Designing a small binder against a germin-like protein

The target is a germin-like protein from the lamiids, a group of flowering plants, and the sequence used may be just one domain of it. The site consists mostly of beta strands, with a few loop residues.

Target sequence: MNRVVLKPGGLNAPHVHPRAAELALVMDGKLFVGFVTTGNVFYWKIVTSGELFVIPPGLVHFQLNIGHENARFFASFNSQNPGIQFAPLALFNSTPSIPDLVLSKAFQVNQSIIELIKSRFATVSTVSTVLKSAY

Starting binder, a 73-residue minibinder: MLLIDEKMGDKRVIMEAYPDEDEEGNPYLAINLTIYFEGRKFRGSIPYNADASDEEVREYARELYEMVKEILS

Predicted structure:
């Protein structure tokens, strides 16, 4: 069981739990939550205190605090080892890096744009701070 | 259809399935959860396949229940 706190405007960035579904009880706050299916359909909901949400197994999802106070939720998984993979980090901050050619073809942009995005994740303090409240 | 009604001291978990339709008239099964925890009431509704057998629905409800129990412990 995980206890998650997001400051106002805080984001639990798009990620997957490869080996589990997620069920969460919203204790406090106002969360914009959503997931994307394998058919590329985006489902979303605004959930507040006293509501719950479920993320199907293995799907890309996020939570965003759209309220003016801290948001708190308690999450559980149907696996003792759910795993976690943050999509921005997997694509743009792996070790070693995914080659620019692969990403520029996938996103249909120039390699200079791929390098710009990668550079935003290159600073150790910036990456640590952005993801510190996620898990 | 009542799936779960379990009491654990001051805590309680209720799960029920109801047939429903989306805005386009497509059938689905609404699995409604009500959880009493820390003197509060938590609610949510989860869509499920309308074609699922009763056994499949009950198995899914048991999985959800185990996830809820972890939070309540």
């Amino acid at each position: 069981m995980n206890r998650v706190v997001l400051k106002p405007g805080g984001l639990n960035a798009p990620h997957v739990h490869p080996r589990a579904a997620e069920l969460a009880l919203v204790m406090d706050g106002k969360l914009f939550v959503g997931f994307v299916t394998t058919g590329n359909v985006f489902y979303w909901k605004i959930v507040t205190s006293g509501e719950l949400f479920v993320i199907p197994p293995g799907l890309v999802h996020f939570q965003l605090n759209i309220g003016h106070e801290n948001a708190r939720f308690f999450a559980s998984f149907n696996s003792q080892n759910p795993g976690i993979q943050f999509a921005p980090l997997a694509l743009f901050n792996s070790t070693p890096s995914i080659p620019d050619l692969v990403l520029s073809k996938a996103f249909q942009v120039n390699q200079s744009i791929i390098e710009l995005i990668k550079s935003r994740f290159a600073t150790v303090s910036t990456v640590s701070t952005v993801l510190k409240s996620a898990y | 259809m009542l799936l779960i009604d379990e009491k654990m001291g001051d805590k309680r978990v209720i799960m029920e399935a109801y047939p429903d339709e989306d805005e386009e008239g497509n059938p689905y099964l609404a699995i409604n959860l009500t959880i009493y925890f820390e003197g509060r009431k938590f609610r949510g509704s989860i869509p499920y396949n309308a074609d699922a057998s009763d056994e499949e629905v009950r198995e899914y409800a048991r999985e959800l229940y185990e996830m809820v129990k972890e939070i309540l412990s």

All structures and binding effects here are computed rather than measured, and they may be mistaken.

The target presents hydrophobic L23, L25, M27, L52, V54 and F74, with M1 and the stretch from S76 to N78 nearby. The binder meets them with its third and fourth strands and a helix. Every change is to the binder, and each variant is made from and compared with the working design, the best one so far.

Variant 1. The changes are F37Y, F42N and R43H. F37 rests against target F74, F42 covers target L25, M27 and G50, and the backbone of R43 hydrogen-bonds to that of target G50 and L52. The predicted hold on the target is much looser. The binder can no longer be placed reliably. Putting a small polar amide over a hydrophobic patch is a plausible cause, though the three changes cannot be separated.

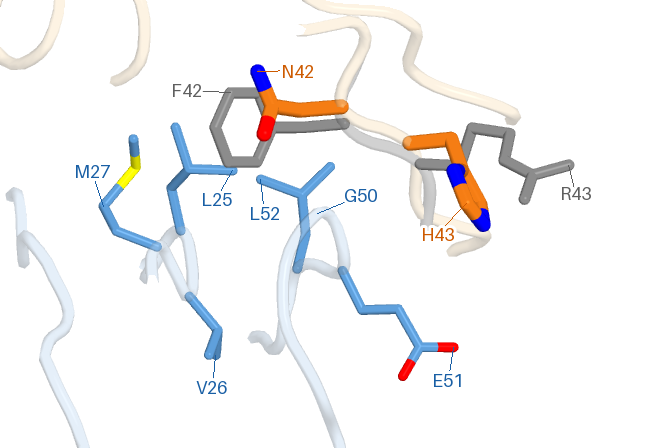
F42N and R43H near target L25, M27, G50 and L52, with old side chains in gray, new ones in orange and target residues in blue. Here and below, any dashes link polar atoms that lie close in one sampled model; the text counts only contacts that most of the models share.

Variant 2. This variant carries L33A, R40Q and I46D. L33 lies against target L52 and I46 against target V54. R40 leans on target M27 and hydrogen-bonds to its backbone and to target S49, while sitting near the like-charged target R72. Bearing these substitutions, the binder is predicted to bind far less strongly. A33 only grazes target L52, although I35 now meets it, and Q40 keeps just the bond to target S49. D46 brings a carboxylate against target V54. Thinner hydrophobic cover probably contributes.

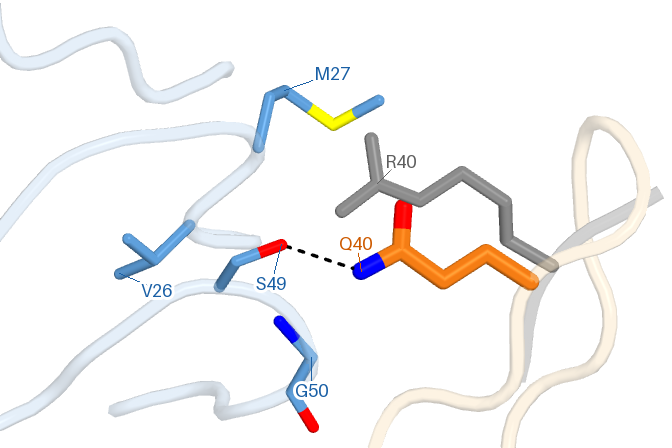
R40Q beside target M27, S49 and G50.

Variant 3. R40L replaces the arginine at target M27 and S49, and E70I replaces a helix glutamate that touches target M1 and S76 and hydrogen-bonds to the backbone of the former. Predicted affinity turns out lower. L40 hardly reaches target M27. I70 keeps the glutamate's neighbors, and L64 gains contact with target V54. Neither new side chain can hydrogen-bond, which may explain the loss.

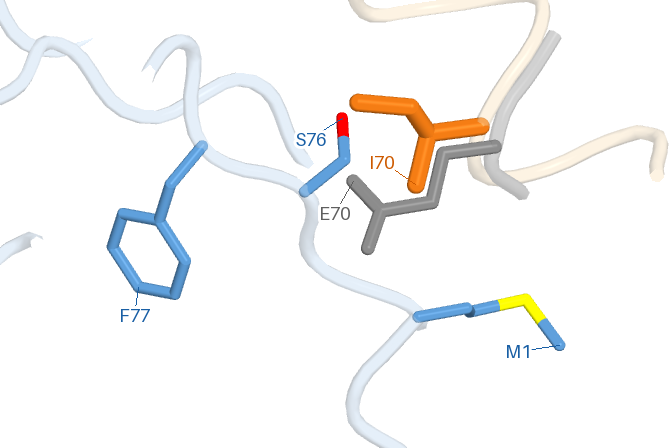
E70I beside target M1, S76 and F77.

Variant 4. Here R40Y and E70D alter those same two hydrogen-bonding residues, and I46M alters the contact with target V54. In the prediction, the variant performs worse than the working design. Y40 lies on target M27 without the arginine's hydrogen bonds. M46 still meets target V54, and D70 keeps the bond to target M1 while adding one to target S76. I35 and F42 also gain contact with target L25 and V26, respectively. These additions apparently fail to offset the cost, perhaps that of losing R40.

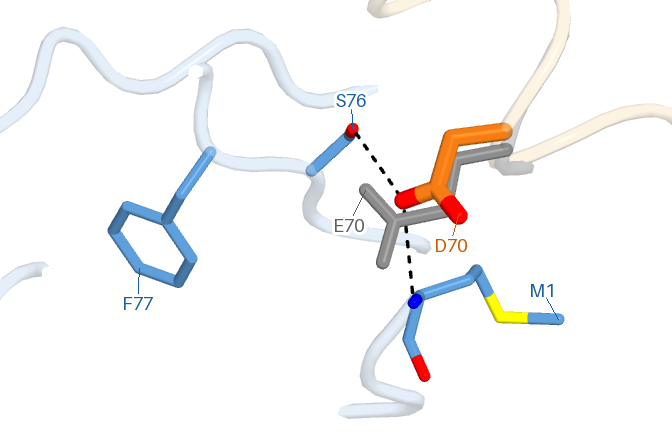
E70D beside target M1, S76 and F77.

Variant 5. R40L is combined with R43W and E63Q. R40 bonds to target M27 and S49, R43 pairs with the target strand, and E63 brushes target N78. The changes are predicted to hurt binding badly. W43 preserves the backbone pairing, but L40 scarcely meets target M27, Q63 has no lasting partner, and F37 leaves target F74. Strand pairing alone seems insufficient when side-chain contacts around it are lost.

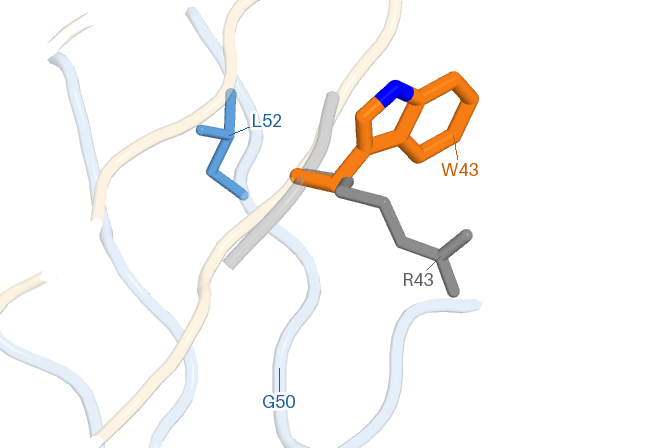
R43W beside target G50 and L52.

Variant 6. The changes are I35W, at a residue in light contact with target L25 and L52, and R43W, at the pairing with target G50 and L52. The modelled hold is much looser. No dependable bound arrangement emerges. Since W43 can pair in variant 5, crowding by a tryptophan at 35 is a reasonable suspicion, but it is not tested alone.

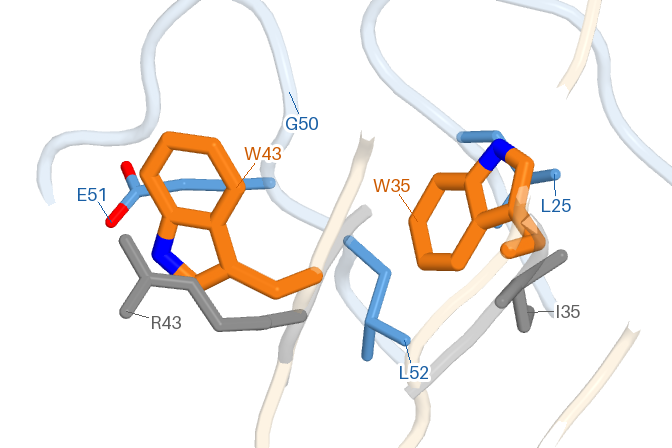
R43W and I35W near target L25, G50 and L52.

Variant 7. G44L adds a side chain where glycine just reaches target L52. M67A shortens a methionine that touches target A21, E22, L23, F77 and N78 and bonds through its backbone to target S76. I71A shortens an isoleucine set among target M1, L25, F74, A75 and S76. With these substitutions, the binder is expected to bind far less strongly. Its position on the target becomes uncertain. The alanines probably leave gaps under the helix, while leucine may crowd the paired strands.

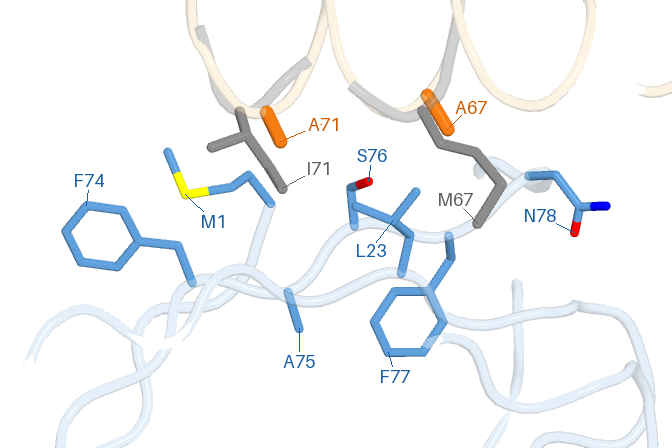
I71A and M67A near target M1, L23, F74 and S76, with the variant superimposed on the earlier design's pose.

Variant 8. G44A, beside target L52, comes with E24D and R58E, at residues with no persistent target contact. Computed affinity turns out much lower. A44 presses on target L52 and the binder moves. I35 gains target L23 and L52, and F37 gains target M1, but R40 loses target S49, I46 loses target V54, and M67 loses target E22. Even a methyl group at 44 may displace the strand, though the other changes could matter too.

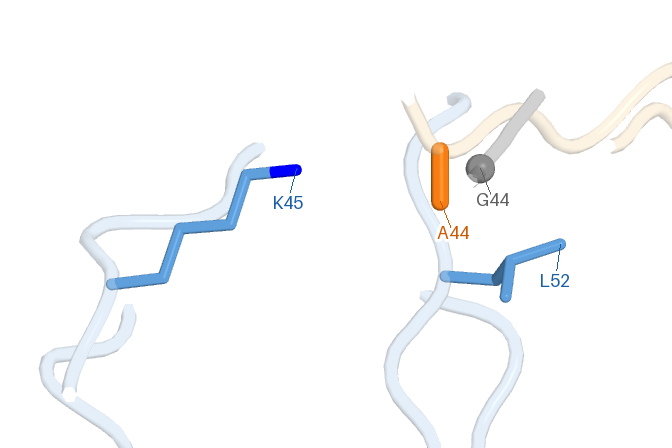
G44A beside target K45 and L52.

Variant 9. L33K and R43L both act near target L52, which L33 touches with its side chain and R43 bonds through its backbone. The variant is predicted to perform far worse than the working design. Both interactions survive, so the contacts do not explain the result. One possibility is the cost of burying lysine's charge against a leucine.

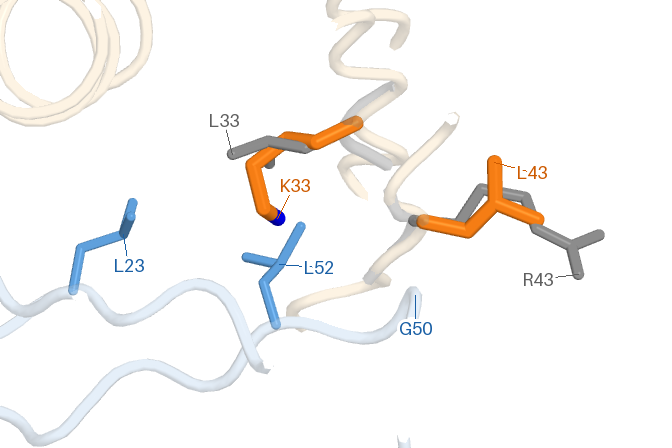
R43L and L33K near target L23, G50 and L52.

Variant 10. This variant pairs R40L, at target M27 and S49, with E70D, at target M1 and S76. The pair is predicted to hurt binding severely. D70 hydrogen-bonds to both its partners, but L40 loses the arginine's bonds and M67 slips off target E22. Variant 3 differs only in having isoleucine at 70 and suffers less, so an additional hydrogen bond need not mean a better design.

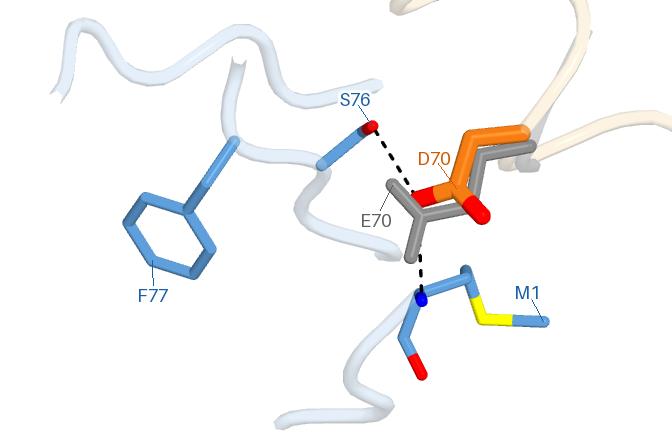
E70D next to target M1, S76 and F77.

Variant 11. The changes are F42L, G44A and L64I. F42 covers target L25, M27 and G50, G44 skims target L52, and L64 skims target L23 and V54. The predicted hold is much looser. No trustworthy placement is found. Leucine is hydrophobic but lacks the broad face of a ring, and A44 may again interfere with the strand.

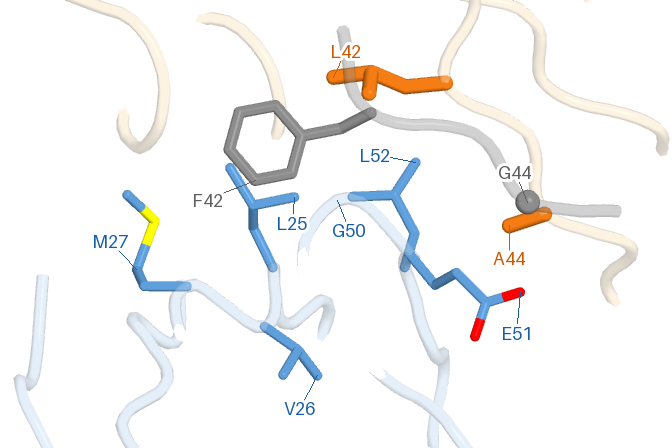
F42L and G44A near target L25, M27, G50 and L52.

Variant 12. R40N shortens the residue bonded to target M27 and S49, and I71A trims the one set among target M1, L25 and F74 to S76. So substituted, the binder is predicted to bind less strongly. It settles differently, with N40 hardly touching target M27. A71 now meets target L23, S76 and F77 and takes over the backbone bond to target S76 from M67, which also loses target E22 and L23. I35 and F37 gain the same contacts as in variant 8. The helix may be sliding to fill the space isoleucine leaves.

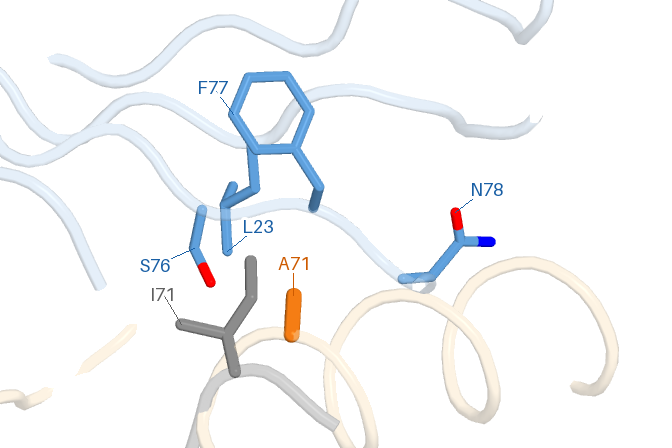
I71A near target L23, S76, F77 and N78, with the old binder superimposed on the new pose.

Variant 13. I35V and F37W alter neighbors on the third strand, where I35 lightly touches target L25 and L52 and F37 rests against target F74. Predicted affinity turns out higher. W37 spans target L25, M27 and F74, V35 sits against target L25, and F42 extends to target V26. The larger ring probably covers the hydrophobic patch more fully, and the smaller valine may make room for it. Both changes enter the working design.

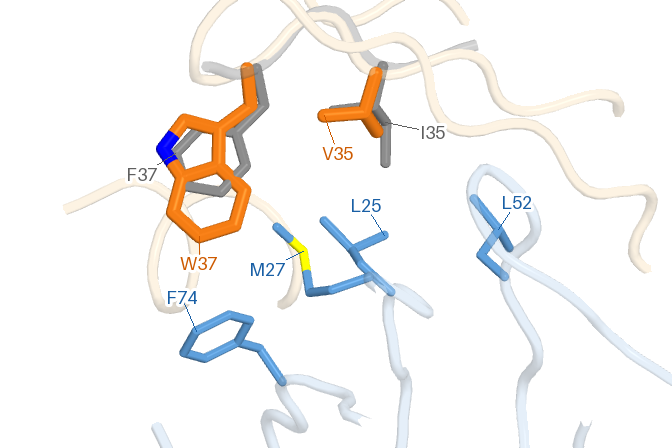
F37W and I35V near target L25, M27, L52 and F74.

Variant 14. I46T alters the contact with target V54, and E70K the contacts with target M1 and S76. In the prediction, the variant performs about on par with the working design. T46 still meets target V54, perhaps because threonine keeps isoleucine's branched shape. K70 leaves target M1, stays against target S76 and hydrogen-bonds to the backbone of target F77, while V35 loses target L25. The effects may be small or may cancel, and neither change is kept.

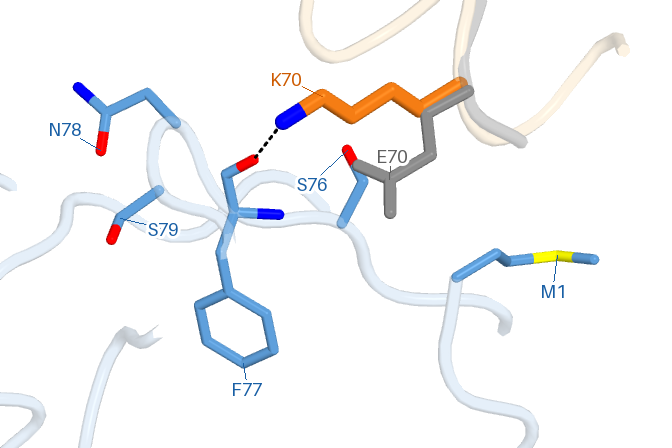
E70K near target M1, S76, F77 and N78.

Variant 15. F42V replaces the ring over target L25, V26, M27 and G50, and G44S replaces the glycine beside target L52. The changes are predicted to hurt binding greatly. The binder has no well-defined position. As in variant 11, less bulk at 42 and more at 44 probably spoil the fit along the target strand, with the share of each unknown.

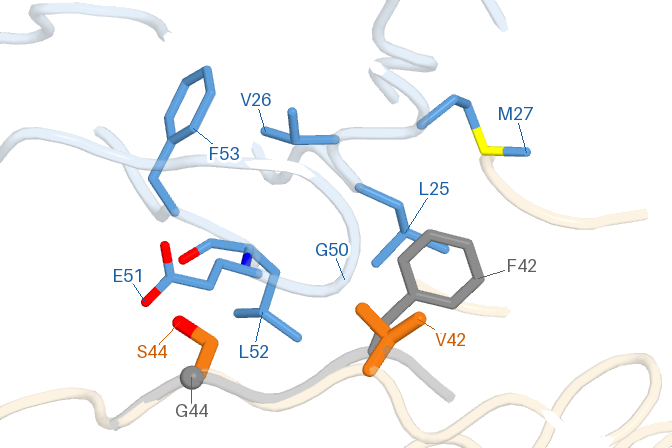
F42V and G44S near target L25, M27, G50 and L52, with the variant superimposed on the earlier design's pose.

Variant 16. E70K, at target M1 and S76, is combined with Y48F and L72I, at residues without a regular target partner. The predicted hold is tighter. K70 again lies against target S76 and bonds to the backbone of target F77, I72 grazes target L25, and F48 stays clear of the target. Since E70K also appears in the neutral variant 14, lysine cannot simply take the credit. The other changes might act through the binder's own packing, but the contacts leave this open. All three are kept.

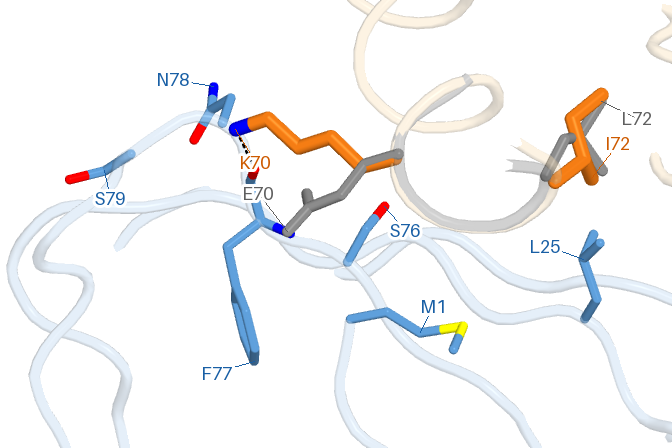
E70K and L72I near target M1, L25, S76 and F77.

The best design overall is variant 16, which carries I35V, F37W, Y48F, E70K and L72I. In its confidently modelled interface, E63 also hydrogen-bonds to target N78 and L64 rests against target V54.

Final binder: MLLIDEKMGDKRVIMEAYPDEDEEGNPYLAINLTVYWEGRKFRGSIPFNADASDEEVREYARELYEMVKKIIS

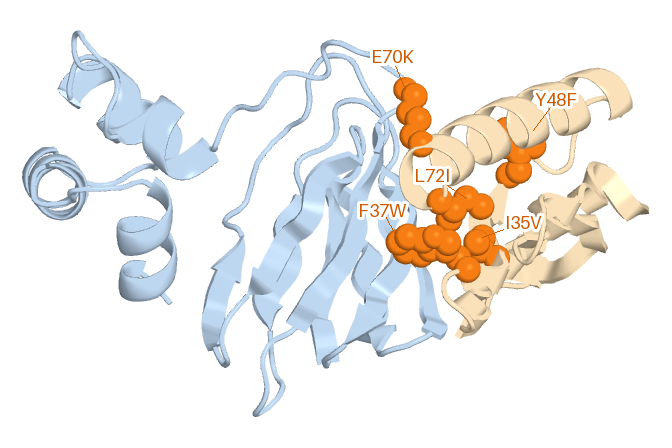
The whole final complex, with the target in pale blue, the binder in pale orange and the side chains that differ from the start as orange spheres.

What does this target want? The predictions favor broad hydrophobic cover of target L25, M27 and F74, supplied by aromatic W37 and F42 with a compact V35 alongside. They favor backbone pairing from position 43 to target G50 and L52, with glycine at 44 and leucine at 33. On the helix, they favor substantial nonpolar side chains at M67 and I71, with V68 against target L23. At the edges, they favor keeping R40, whose length and hydrogen bonds suit target M27 and S49 despite the nearby target R72, and they accept lysine at 70 and isoleucine or threonine at 46.

The predictions argue against shrinking 42, 67 or 71, adding bulk at 35 or 44, replacing R40 or R43, and placing charges against target L52 or V54. Every variant alters several residues at once, so these preferences are inferred from combinations.